The binder, an antibody Fv, covers a mostly helical surface of a bacterial TfoX N-terminal domain-containing protein. Both chains meet over the target's last helix, with the heavy chain reaching a loop near the N terminus and the light chain a helix in the middle of the sequence. The structures and effects on binding described here are all computational predictions, not measurements.

Target sequence: MAPKHDGFRDFVLDQLNGLPGLTHRAMFGGYGLYCGRVFFGIIHKGRLYFKTNAATAPRYREREMKRFRPNAKQTLNTYYEVPVDVLEDAGELTIWAQQASNL

Starting binder: VH: DVQLQESGPSLVKPSQTLSLTCSVTGDSKSKAYWSWIRKFPGNRLEYMGFVTYNGRTNYNPSLKSRISITRDTSKNQYYLDLNSVTTEDTATYYCANALFAYWGQGTLVTVSA VL: DIVLTQSPATLSVTPGNSVSLSCRASQSVYGFLHWYQQKSHESPRLLIKYATSLESGIPSRFSGSGSGTDFTLSINSVETEDFGMYFCQQAQTKNFTFGGGTKLEIK

Structure prediction before any mutation:
Amino acid sequence: MAPKHDGFRDFVLDQLNGLPGLTHRAMFGGYGLYCGRVFFGIIHKGRLYFKTNAATAPRYREREMKRFRPNAKQTLNTYYEVPVDVLEDAGELTIWAQQASNL
Amino acid sequence: DVQLQESGPSLVKPSQTLSLTCSVTGDSKSKAYWSWIRKFPGNRLEYMGFVTYNGRTNYNPSLKSRISITRDTSKNQYYLDLNSVTTEDTATYYCANALFAYWGQGTLVTVSA
Amino acid sequence: DIVLTQSPATLSVTPGNSVSLSCRASQSVYGFLHWYQQKSHESPRLLIKYATSLESGIPSRFSGSGSGTDFTLSINSVETEDFGMYFCQQAQTKNFTFGGGTKLEIK
Repeated sequence: MAPKHDGFRDFVLDQLNGLPGLTHRAMFGGYGLYCGRVFFGIIHKGRLYFKTNAATAPRYREREMKRFRPNAKQTLNTYYEVPVDVLEDAGELTIWAQQASNL
Repeated sequence: DVQLQESGPSLVKPSQTLSLTCSVTGDSKSKAYWSWIRKFPGNRLEYMGFVTYNGRTNYNPSLKSRISITRDTSKNQYYLDLNSVTTEDTATYYCANALFAYWGQGTLVTVSA
Repeated sequence: DIVLTQSPATLSVTPGNSVSLSCRASQSVYGFLHWYQQKSHESPRLLIKYATSLESGIPSRFSGSGSGTDFTLSINSVETEDFGMYFCQQAQTKNFTFGGGTKLEIK
């Protein structure tokens, strides 16, 4: 059963509260993040992942961020973990989220 | 569609505060921040700063404590205050949305004695 | 701050010919480089986002390439409406910066 209160989710949502149209929905045993109708992020097991494309993924890979794996057999190739220094800076995190939602 | 319109004085005296308003209409759901950019004589563009929907700001370090960007979300208006202006602040001032996909038409502000 | 150097400063071209405009960054911006056009008495218009992605409504004669520090905007078969200023802008950091611009003018 997914917990009704998730401290990490609440932290992420607070960091991103300047992003109008942000919603979240349960998925993968965590949460999917949407900006309007655009799925751009994933919260799973205390980690945050953002959608990338060929132009934006290298910024994550250079910091050795891993792709999202919902289980041992699946990898979502376009979702990379957000570096902790970005996660902890609400201004930077908001920019990265906006970029991920407008690829 | 998003439309932006700058308004404010076209002439400001040195040492005064330059104050401008950006009025935003249309779909604003995809915008995390609203920015001010200025274009100097000679075509140099300078990012000035942004404010988020909930009022968080980031400012260009070159403007340090002279700049203030605020908002009134009930009016969909965003404000620029630039203190202690000099003739070097003469520029065309633009507001723009996140990712700079939408720009206002710009307003020329001349700083002159 | 990340400095963007655009070259050439001015480029004269006869309509129908093709051109390439350069933008070089002082440090890697990965793919976070955007291109804008500004015609006389108009506001900037986004042409290319993320180095290579053509913005909706922009003619296909415009294209972008590059990553890291070296970027190119290409215009195949320049048309008379293409004359004006072209700026690059990095979005790798929250302190966004613009290049000094390239003026595209009729030869």

Numbering is sequential along each chain rather than by an antibody scheme. Binder residues are marked heavy or light, and unmarked residues belong to the target. Each design is made from and compared with the reference, the best design so far, initially the starting binder.

The variant with heavy K31R and light Y30P is predicted to bind far less avidly than the reference. Heavy Lys31 only grazes the target, whereas light Tyr30 lies against Pro58, Arg59 and Glu62. Proline removes that ring and constrains the backbone, a plausible cost, but the variant has no reliable pose and the changes cannot be separated.

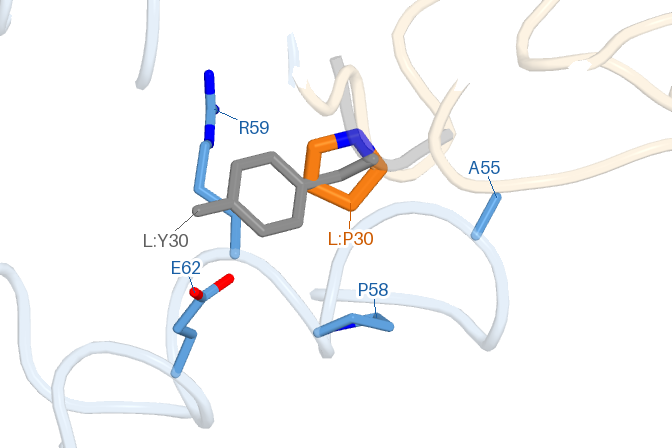
Light Y30P is overlaid on the earlier pose near Pro58, Arg59 and Glu62, with the old side chain gray, the new one orange and target residues blue. The close-ups each come from a single predicted structure, whose polar contacts are dashed; the text follows the consensus of the predictions, so the two can differ.

Carrying heavy K29R, the binder is predicted to be essentially unchanged in binding. Either side chain just brushes Pro20 and Gly21, as suits a peripheral position. The reference stays.

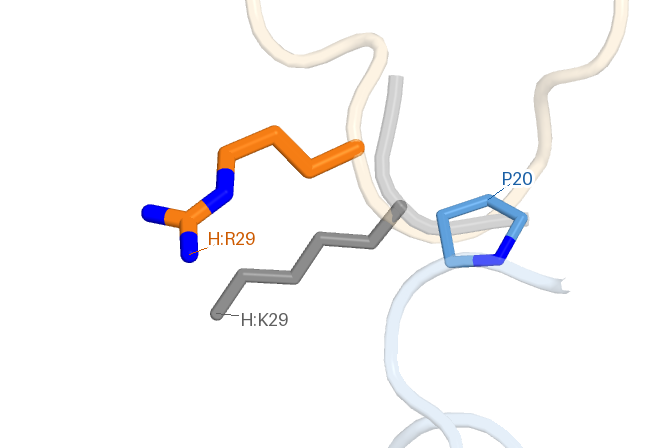
Heavy K29R is shown beside Pro20.

The variant with heavy S30L and light F32H is modelled to engage the target far less strongly. Heavy Ser30 makes only glancing contact, while light Phe32 rests on Thr56, Arg59 and Gln99. Disturbing that packing may be the larger cost, though no dependable pose emerges to show it.

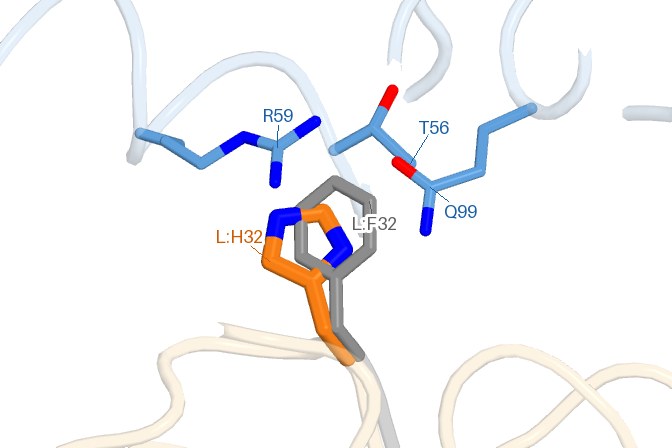
Light F32H is overlaid on the earlier pose among Thr56, Arg59 and Gln99.

With heavy K29I, heavy L99N and light G31L, the binder is expected to bind far less tightly. Neither new heavy residue holds a steady contact, so the packing of heavy Leu99 on Gln98 and Asn102 is gone. Light Gly31 shares a backbone hydrogen bond with Ala55, whereas leucine merely leans on it. The pose shifts and other contacts fall away in both chains, leaving no single change to blame.

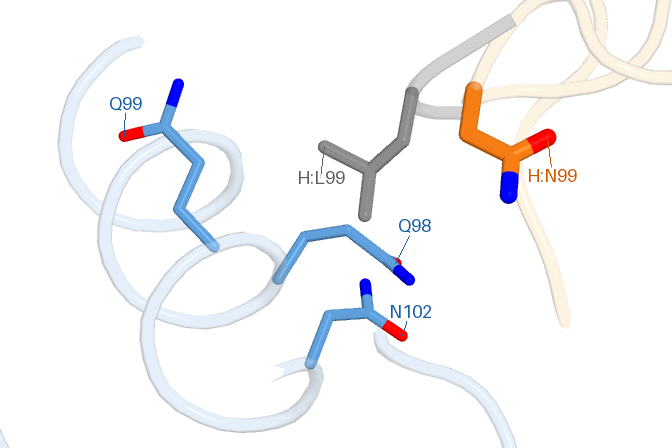
Heavy L99N is shown with Gln98, Gln99 and Asn102.

The design combining heavy S30Y, heavy R56Q and light F96L is computed to bind far less avidly. Heavy Arg56 hydrogen-bonds to the backbone of Asp14 and Gln15 and lies against Ala90; the shorter, neutral glutamine loses those bonds. Light Leu96 gives up the phenylalanine's contact with Ile95, and heavy Tyr30 only skims the surface. Either loss could contribute.

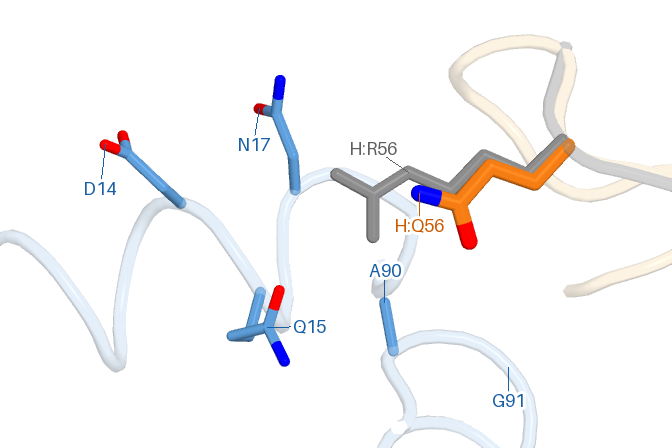
Heavy R56Q is shown with Asp14, Gln15, Ala90 and Gly91.

Carrying light K94E, the binder is predicted to be impaired in binding. Light Lys94 forms a salt bridge with Asp89 and touches Ile95, but the glutamate sits against Val84 in a different pose. Reversing the charge probably turns attraction to Asp89 into repulsion. The starting binder remains the reference.

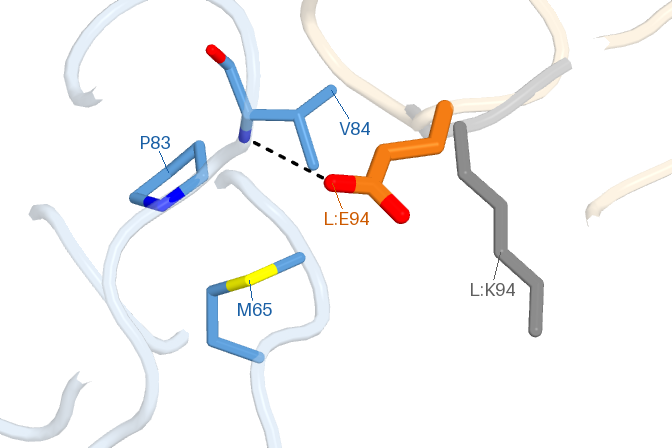
Light K94E is shown near Met65, Pro83 and Val84, with the old binder overlaid on the new pose.

The light A91S variant is computed to engage the target more strongly and becomes the reference. The backbone here already hydrogen-bonds to Gln99, and the serine hydroxyl adds a side-chain bond with little extra bulk. That gain appears to outweigh a lost bond between the backbone of light Gln92 and Arg59.

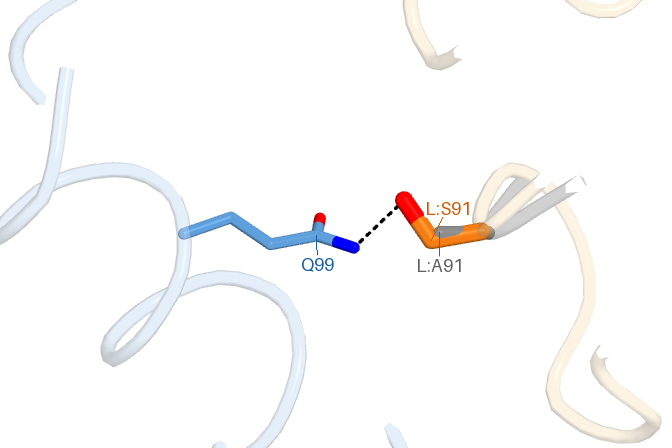
Light A91S is shown beside Gln99.

With heavy Y33L, A98L and L99N, the binder is expected to bind more tightly, and all three changes carry forward. Heavy Tyr33 rests on Thr94 in the reference, while its replacement meets Pro20 and Gln98. Heavy Leu98 keeps the alanine's contact with Gln98 using a larger side chain, and heavy Asn99 scarcely reaches Gln98 and Asn102. The new leucines may more than repay the packing given up, although no change is isolated.

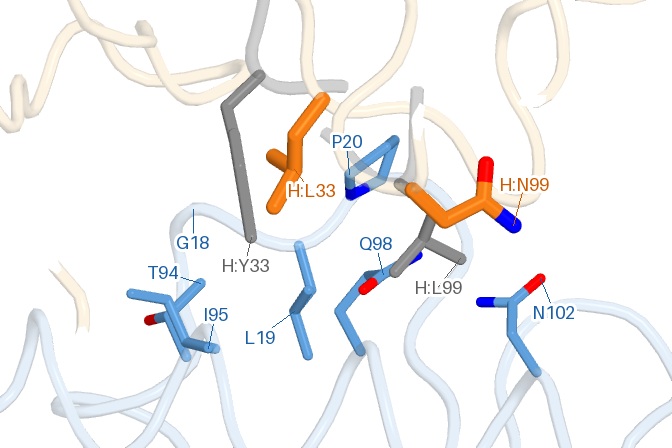
Heavy Y33L and L99N are shown with Pro20, Thr94, Gln98 and Asn102.

The variant with light F32H alone is modelled to bind far less avidly than this reference. Histidine still lies against Thr56 and Arg59 but loses Gln99. The smaller, more polar ring seems unable to span the two helices, which may also account for the earlier design containing it.

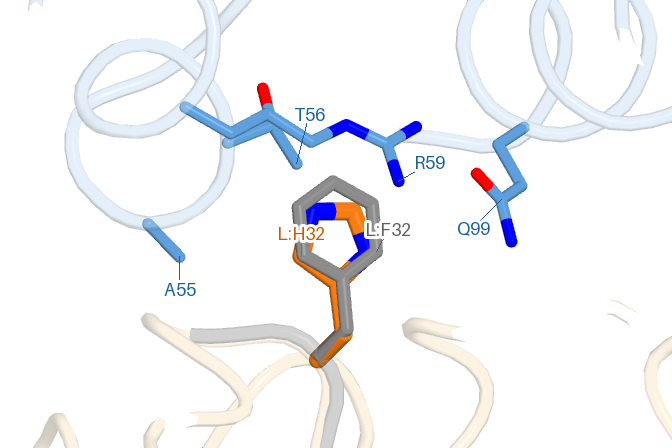
Light F32H is shown with Ala55, Thr56, Arg59 and Gln99.

Carrying heavy Y53T and N58L, the binder is predicted to be improved in binding and becomes the reference. Heavy Thr53 retains the tyrosine's backbone bond with Gly18 and its packing on Pro20, and adds a hydroxyl bond to the Gly18 backbone. Heavy Leu58 grazes Gly91 and Ile95, where asparagine had no stable contact, and light Lys94 gains contact with Glu92. The credit belongs to the pair.

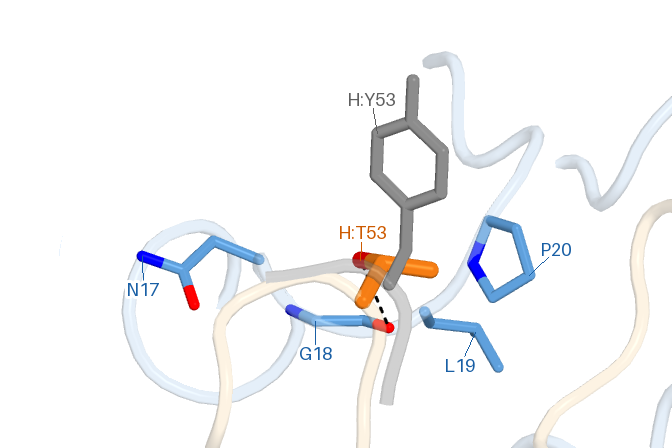
Heavy Y53T is shown along Asn17, Gly18, Leu19 and Pro20.

The variant with heavy L33I and N99I is modelled to engage the target about as strongly as the reference, which stays. Heavy Ile33 touches Gln98 as well as Pro20, heavy Ile99 settles against Asn102, and heavy Leu98 reaches Ile95. Heavy Thr53, however, loses its backbone bond with Gly18, so gains and losses may cancel.

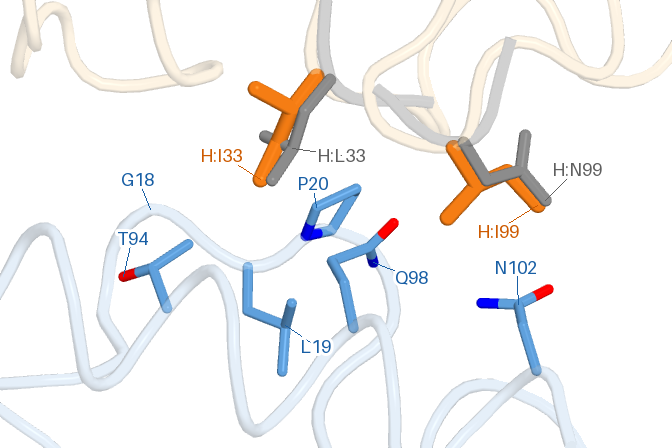
Heavy L33I and N99I are shown with Pro20, Gln98 and Asn102.

With heavy L98Y and light F32L, the binder is expected to bind far less tightly. Heavy Tyr98 stays on Gln98 and adds a hydrogen bond to Asn102, but light Lys49 loses its bond to that residue's backbone and light Gln92 leaves Arg59. Light Leu32, like histidine before it, keeps Thr56 and Arg59 but misses Gln99. The repetition suggests a need for phenylalanine, though the bulky tyrosine may share responsibility.

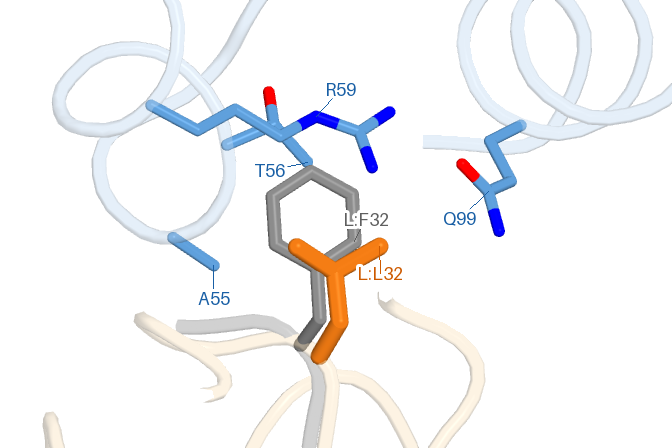
Light F32L is shown with Thr56, Arg59 and Gln99.

The design with heavy T53V, light G31T and light S91T is predicted to bind less avidly. Heavy Val53 lacks the hydroxyl bond to Gly18, light Thr31 bonds to Ala55 through its side chain instead of its backbone, and light Thr91 preserves the bonds to Gln99. Light Lys49, light Tyr50 and light Gln92 lose contacts with Asn102, Leu103 and Arg59 respectively, so the branched threonines may unsettle the light chain's fit.

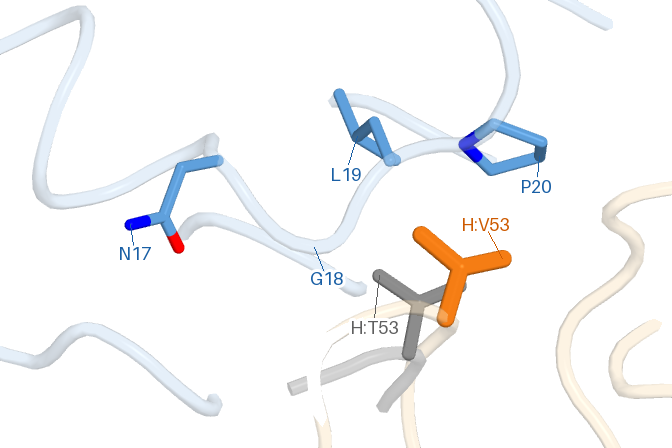
Heavy T53V is shown beside Gly18 and Pro20.

Carrying only heavy T53V, the binder is expected to be about unchanged in binding, and the reference keeps threonine. The similarly shaped valine holds the backbone bond with Gly18 and nestles against Gly18 and Pro20. The hydroxyl therefore looks dispensable, which points to the light-chain changes as the cause of the preceding decline.

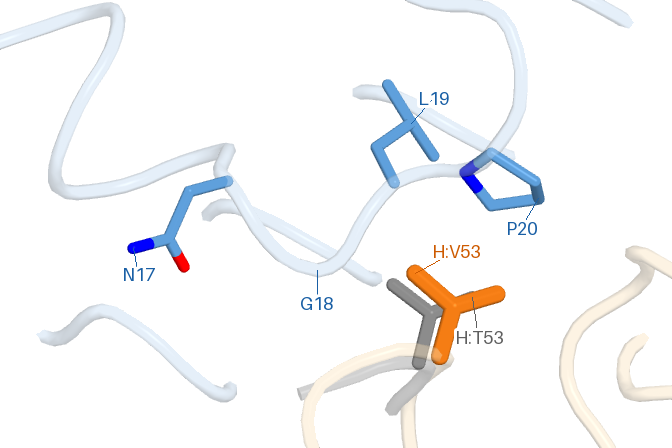
Heavy T53V is shown with Asn17, Gly18, Leu19 and Pro20.

The variant with heavy T52S, light Y30H and light Y50V is computed to engage the target less strongly. Heavy Ser52 still touches Gly18, and light His30 keeps Pro58 and Arg59 while trading packing on Glu62 for a hydrogen bond. Light Tyr50 covers Thr56 and Leu103, whereas valine hardly reaches the surface, and light Lys49 again loses Asn102. The missing ring is a plausible cause, but it is not tested alone.

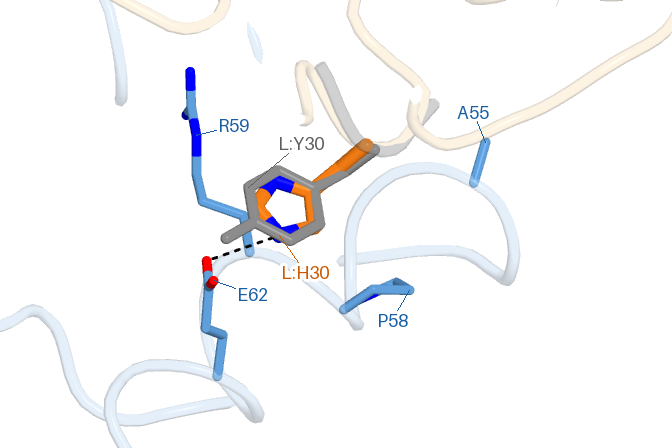
Light Y30H is shown with Pro58, Arg59 and Glu62.

The best design overall carries heavy Y33L, Y53T, N58L, A98L and L99N with light A91S. Its interface is modelled with confidence, and it is predicted to bind far more tightly than the starting binder.

Final binder: VH: DVQLQESGPSLVKPSQTLSLTCSVTGDSKSKALWSWIRKFPGNRLEYMGFVTTNGRTLYNPSLKSRISITRDTSKNQYYLDLNSVTTEDTATYYCANLNFAYWGQGTLVTVSA VL: DIVLTQSPATLSVTPGNSVSLSCRASQSVYGFLHWYQQKSHESPRLLIKYATSLESGIPSRFSGSGSGTDFTLSINSVETEDFGMYFCQQSQTKNFTFGGGTKLEIK

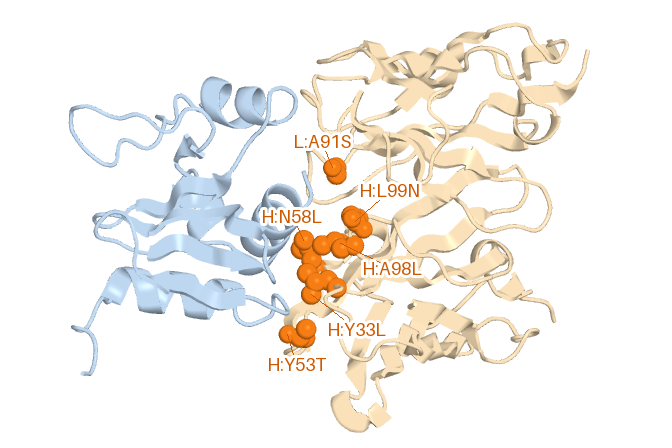
The final complex has the target in pale blue and the binder in pale orange, with side chains that differ from the start as orange spheres.

The predictions favor a light chain that lays aromatic rings on the helices and adds compact polar contacts. The clearest evidence supports light Phe32 spanning Thr56, Arg59 and Gln99, a small hydroxyl at light Ser91 for Gln99, and a positive charge at light Lys94 for Asp89. Light Tyr30, light Gly31, light Tyr50 and light Phe96 also seem worth keeping, though they are changed only in combinations. The bond from light Lys49 to Asn102 disappears in several designs predicted to be weaker.

On the heavy chain, the predictions favor aliphatic side chains at positions 33 and 98, against Pro20 and Gln98. Threonine or valine suits heavy position 53 at the Gly18 loop, in the company of heavy Leu58, and heavy Arg56 supplies reach and charge toward Asp14 and Gln15. The predictions disfavor shrinking the light chain's contact rings, placing an acid opposite Asp89, and adding bulk where the light backbone meets Ala55.